# Side-chain swaps in a minibinder against a DUF2442 protein

## The starting interface

The starting design, a 91-residue minibinder, rested two helices against a DUF2442 domain-containing protein from Hyphomicrobiales. All structures and binding changes described here are computational predictions, not observations.

Target sequence: MTSLEFETEEMRPVKAWCTKGEVHVTLADGRTISAPLWWYPFLSGLDEDGLNDIELMYEGIWWSQADEGISVKSMFLGQKMPGAKEPERAA

Starting design: MKEERKKELIKWIDWLQNNFLFALKHLKERKSPEELAEILKEKFGYYLSEIAKNKDPEIRKKRDELFEKIVDILSDEEVKEVVYELFFGNN

Binder helix 1 crossed the target's strands, with Phe22 lying among target Met57, Trp62 and Ile70, while binder Trp15 met the target loop from Gln79 to Pro82. Helix 2 reached the target's acidic Asp67 and Glu68. Each round altered the incumbent, the best design so far.

## The charged edges

Round 1 swapped asparagine 18 to aspartate in helix 1 and phenylalanine 44 to tyrosine in helix 2, and the modelled interaction got stronger. Asp18 formed a salt bridge with target Lys73, previously a hydrogen-bond partner, and Tyr44 hydrogen-bonded to target Glu68, which phenylalanine had only grazed. Either could account for the gain, and both were kept.

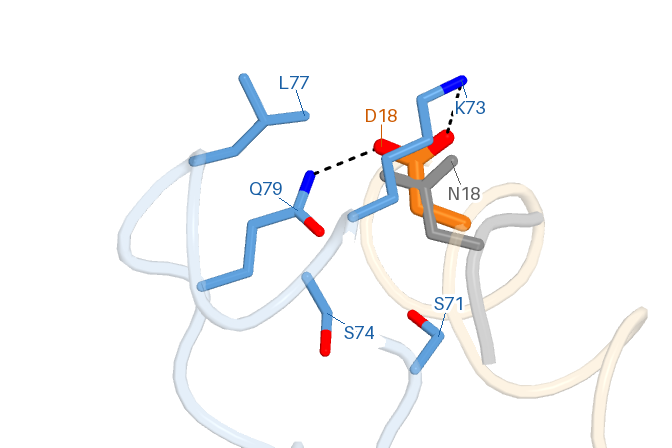
Asparagine 18 (gray) to aspartate (orange), with target Ser71, Lys73 and Gln79 among the residues in blue. Here and below, any dashes link polar atoms that lie close in one sampled model; the text counts only contacts that most of the models share.

Round 2 changed lysine 43 to arginine in helix 2 and was superior by the score. Arginine preserved the bonds to target Ala66, Asp67 and Glu68 and also reached target Met81, perhaps thanks to its broader charged group. It joined the incumbent.

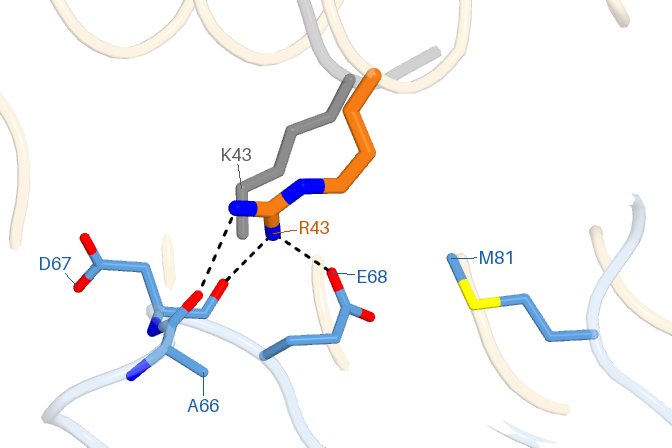
Lysine 43 to arginine, beside target Asp67, Glu68 and Met81.

In round 3, arginine 30 to tryptophan in helix 1, with arginine 43 to lysine, made the modelled interaction much weaker. Position 30 lost its salt bridge to target Glu55 and its contact with target Trp62, while Lys43 missed target Glu68 and Met81. Poorer charge pairing probably contributed.

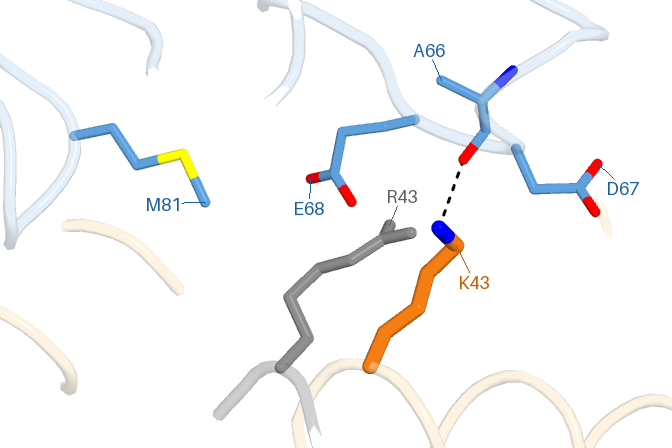
Arginine 43 to lysine, beside target Asp67, Glu68 and Met81.

Round 4 combined lysine 2 to serine, near the N-terminus, with leucine 16 to phenylalanine and histidine 26 to arginine in helix 1. It was far inferior by the score. Position 2 stayed off the interface, Phe16 reached target Pro82, and Arg26 traded a hydrogen bond with target Glu59 for a salt bridge with target Glu55. These contacts do not explain the drop.

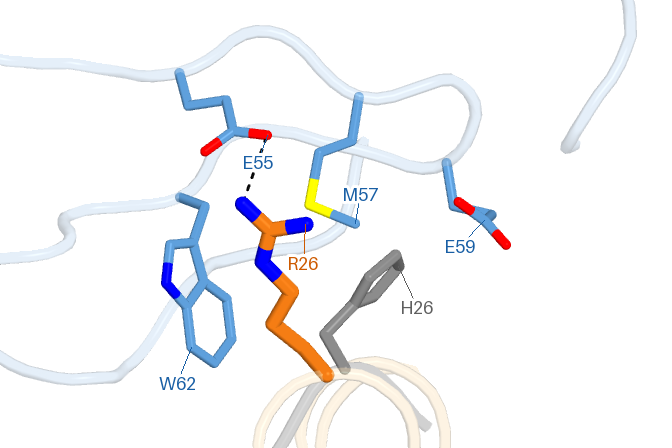
Histidine 26 to arginine, near target Glu55, Met57, Glu59 and Trp62.

## The loop around target Pro82

Round 5 paired tryptophan 12 to aspartate with leucine 16 to phenylalanine, both in helix 1, and strengthened the modelled interaction. Position 12 still touched target Pro82, now joined by Phe16. Aromatic rings sit well against proline, though neither swap was tested alone. Both were carried forward.

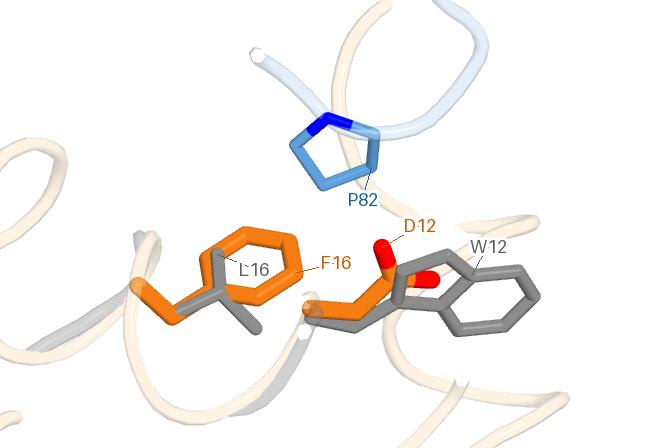
Tryptophan 12 to aspartate and leucine 16 to phenylalanine, at target Pro82.

Swapping aspartate 12 to glutamine and tyrosine 44 to phenylalanine in round 6 left the modelled interaction much weaker. Gln12 remained against target Pro82, but Phe44, lacking a hydroxyl, lost the bond to target Glu68. That loss, the missing charge at position 12, or both may have mattered.

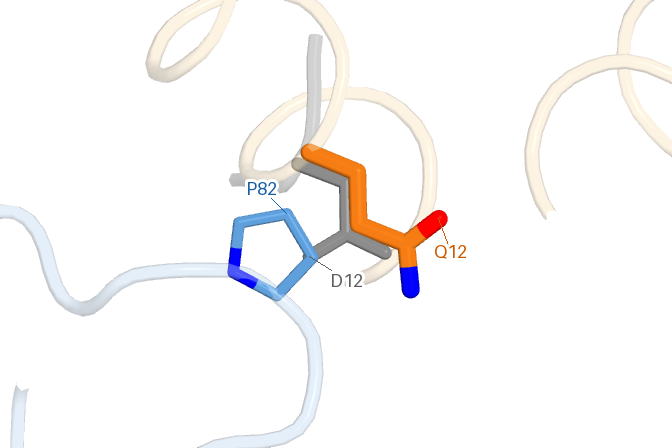
Aspartate 12 to glutamine, at target Pro82.

## The central strands and their flanks

Round 7 introduced alanine 23 to asparagine in helix 1, lysine 31 to histidine in the following loop, and tyrosine 47 to histidine in helix 2. Superior by the score, it became the incumbent. Asn23 stayed against target Trp62 and added a hydrogen bond to the backbone of target Gly69, one plausible source of the gain. His31 replaced a salt bridge to target Asp67 with a hydrogen bond, and His47 retained target Pro82 but not Gly83.

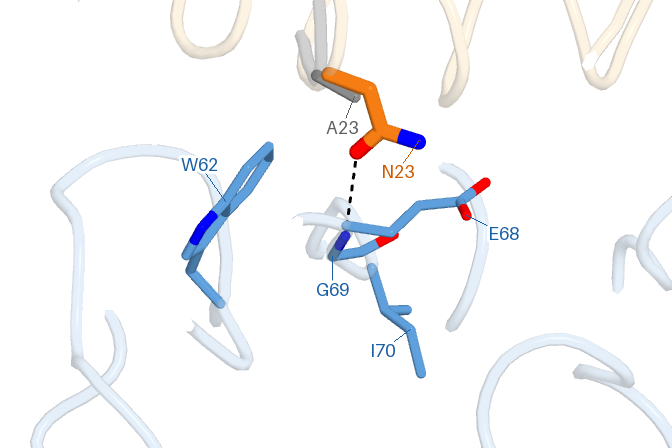
Alanine 23 to asparagine, near target Trp62 and Gly69.

With asparagine 23 to arginine and histidine 47 to tyrosine, round 8 was far inferior by the score. Arg23 gained a salt bridge to target Glu68, and Tyr47 bonded to the backbone of target Pro82. However, binder Asn19 lost target Gly69 and Ile70, suggesting that the long arginine disturbed its neighbour.

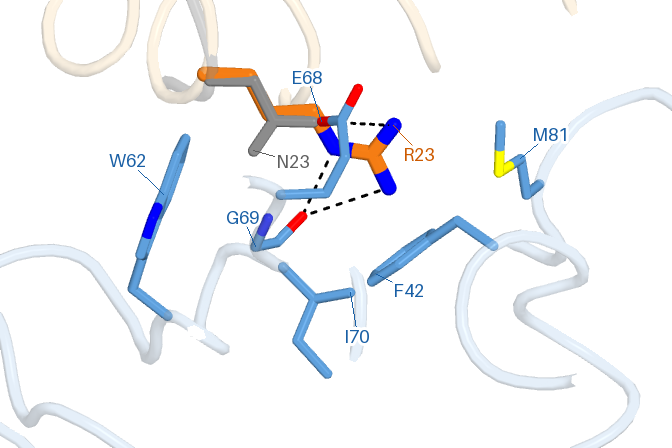
Asparagine 23 to arginine, among target Phe42, Trp62, Glu68 and Gly69.

Round 9 changed aspartate 18 to leucine, arginine 30 to alanine and tyrosine 44 to leucine, and the modelled interaction weakened sharply. The salt bridges to target Lys73 and Glu55 disappeared, as did the hydrogen bond to target Glu68. Nonpolar side chains appeared poorly matched to these charged partners.

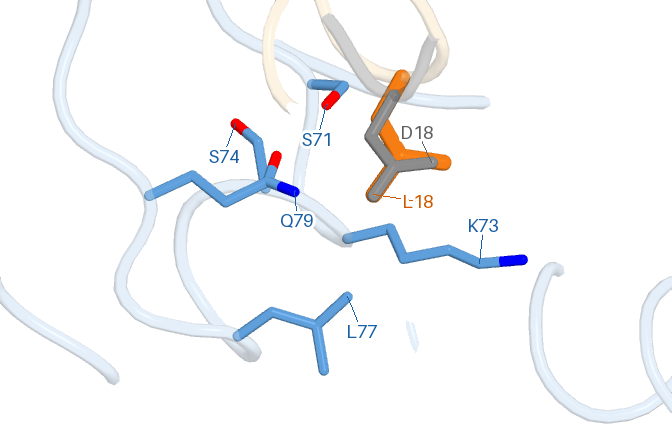
Aspartate 18 to leucine, near target Ser71, Lys73 and Gln79.

In round 10, aspartate 12 to methionine and asparagine 19 to glutamate, both in helix 1, gave a much weaker modelled interaction. Met12 still touched target Pro82. Glu19 bonded to target Ser71 and Ser74 but lost the backbone of target Gly69, presumably because a carboxylate cannot donate a hydrogen bond. Binder Trp15 also lost contact with target Gln79 and Lys80.

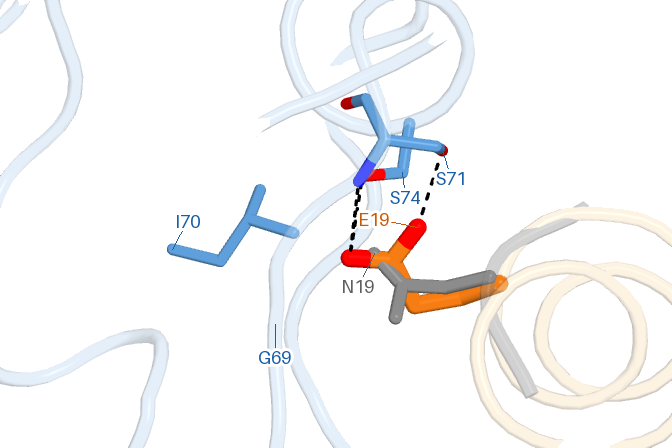
Asparagine 19 to glutamate, beside target Gly69, Ile70, Ser71 and Ser74.

Round 11 swapped asparagine 19 to serine, phenylalanine 22 to histidine and arginine 43 to tyrosine, and proved far inferior by the score. Ser19 kept only a bond to the backbone of target Ser71, His22 touched only target Glu59 and Ser71, and Tyr43 gave up the salt bridges to target Asp67 and Glu68. Any of these losses could have contributed.

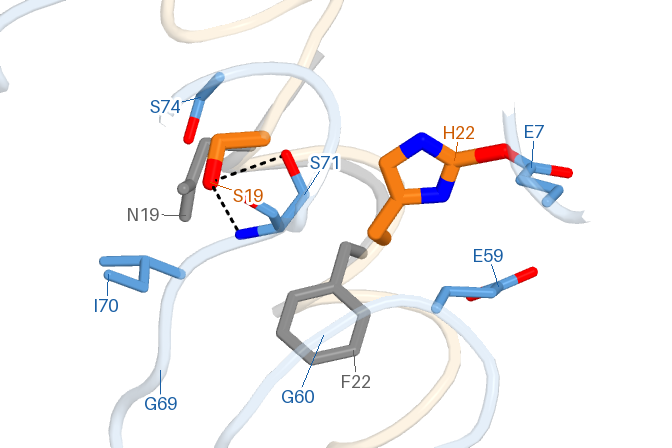
Phenylalanine 22 to histidine and asparagine 19 to serine, near target Glu59, Gly69 and Ser71.

Tryptophan 15 to arginine and phenylalanine 22 to leucine, in round 12, greatly weakened the modelled interaction. Where tryptophan had lain along the target loop, Arg15 rested only against target Gln79 and brought a like charge near target Lys80. Leu22 lost target Gly60, Trp62 and Gly69, so a smaller hydrophobic group seemed unable to fill the site.

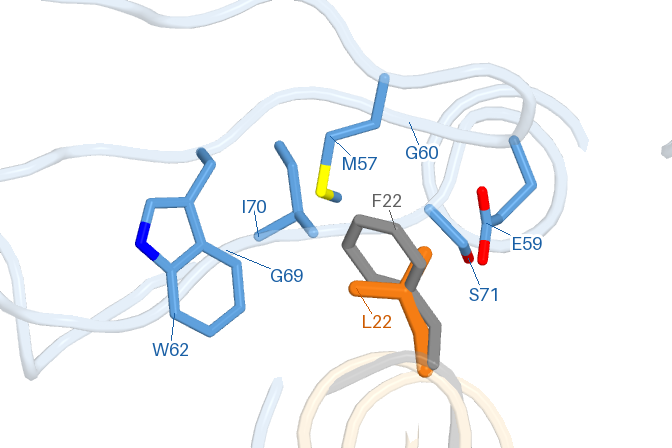
Phenylalanine 22 to leucine, among target Met57, Trp62 and Ile70.

Round 13 changed aspartate 14 to methionine and phenylalanine 22 to histidine in helix 1, and was inferior by the score. Position 14 only brushed target Gln79 in either form. His22 hydrogen-bonded to target Glu7 but left target Met57, Trp62 and Ile70, making lost hydrophobic contact the likelier cause.

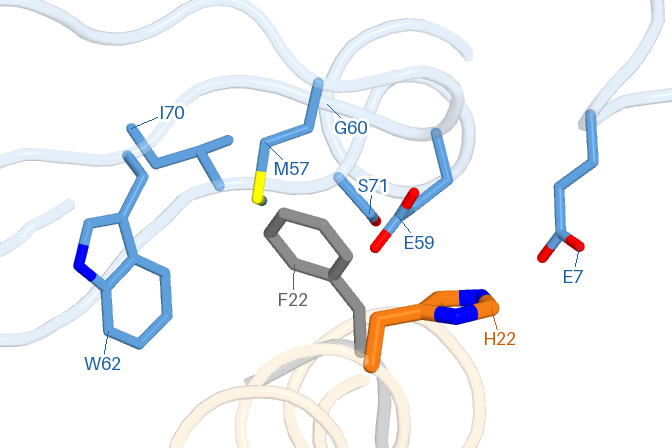
Phenylalanine 22 to histidine, with target Glu7, Glu59 and Trp62.

## Across the loop and strands

Round 14 made one swap, aspartate 12 to phenylalanine, and the modelled interaction got much weaker. Both side chains touched target Pro82, so the local contact offers no explanation. The effect may have been indirect, since binder Tyr44 lost its bond to target Glu68 and binder Asn19 lost contact with target Ile70.

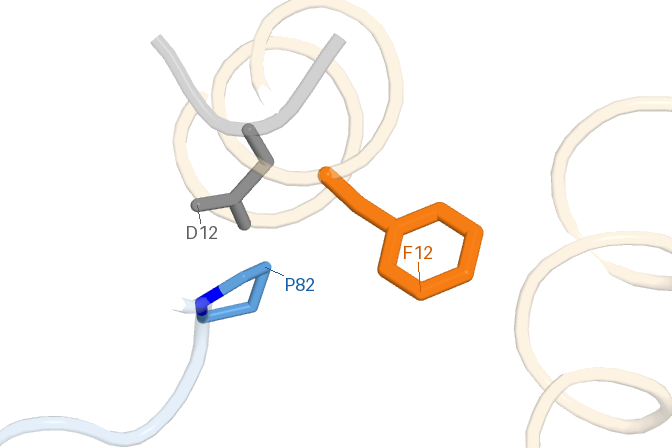
Aspartate 12 to phenylalanine, at target Pro82.

Round 15 combined aspartate 12 to phenylalanine, phenylalanine 22 to lysine and arginine 43 to methionine, with a result far inferior by the score. The binder could not be placed reliably, so its new contacts are unknown. Adding a charge at the hydrophobic centre and removing one beside the acidic pair were plausibly both costly.

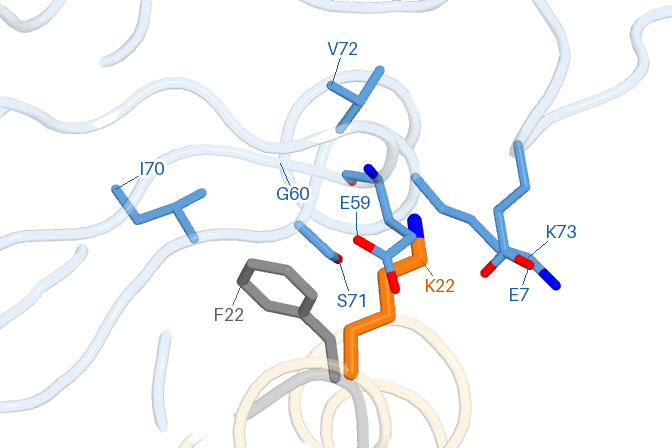
Phenylalanine 22 to lysine, laid onto the incumbent's pose near target Glu59, Ile70 and Ser71.

In round 16, asparagine 23 to phenylalanine and arginine 43 to histidine made the modelled interaction far weaker. Phe23 lay against target Trp62, Gly69 and Ile70 but could not supply asparagine's hydrogen bond. His43 still contacted target Asp67 and Glu68, without salt bridges. The added packing apparently failed to offset these polar losses.

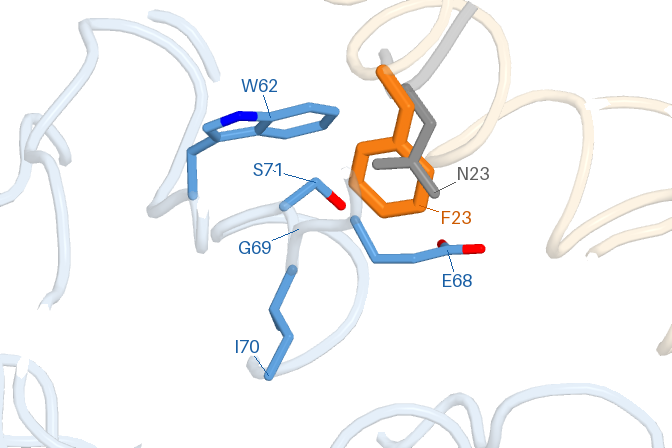
Asparagine 23 to phenylalanine, near target Trp62, Gly69 and Ile70.

## The whole interface

The best design was the incumbent from round 7, which also carried the swaps of rounds 1, 2 and 5. It was far superior to the start by the score, and its interface was predicted with confidence.

Final design: MKEERKKELIKDIDWFQDNFLFNLKHLKERHSPEELAEILKERYGYHLSEIAKNKDPEIRKKRDELFEKIVDILSDEEVKEVVYELFFGNN

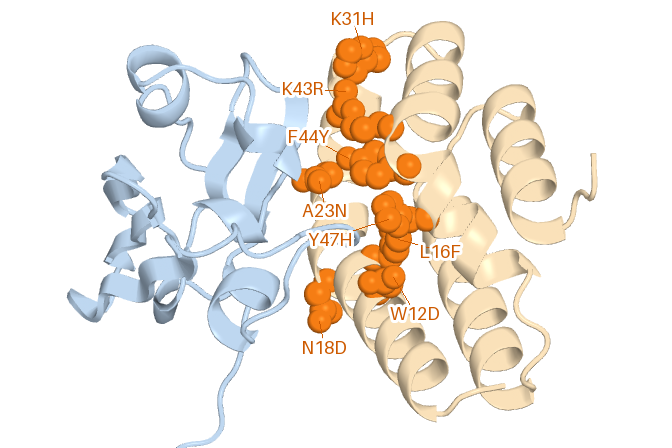
The final complex, with the target pale blue, the binder pale orange and side chains that differ from the start as orange spheres.

The predictions favored an aromatic centre bordered by matched polar groups. On helix 1, this meant Phe22 across the target's strands, Trp15 and Phe16 against its proline-bearing loop, and Asn19 and Asn23 as compact hydrogen-bond donors to its backbone. At the edges, the preferred design paired Asp18 with target Lys73, Arg30 with target Glu55, Arg43 with target Asp67 and Glu68, and Tyr44 with target Glu68.

Only two preferences were isolated by single swaps: arginine over lysine at binder position 43, and aspartate over phenylalanine at 12. The combined swaps suggested avoiding smaller or polar residues at 22, positive charge at 15, bulky side chains at 23, and nonpolar replacements for the edge pairings. Extra contacts were not enough to strengthen the modelled interaction when the central hydrogen bonds were lost.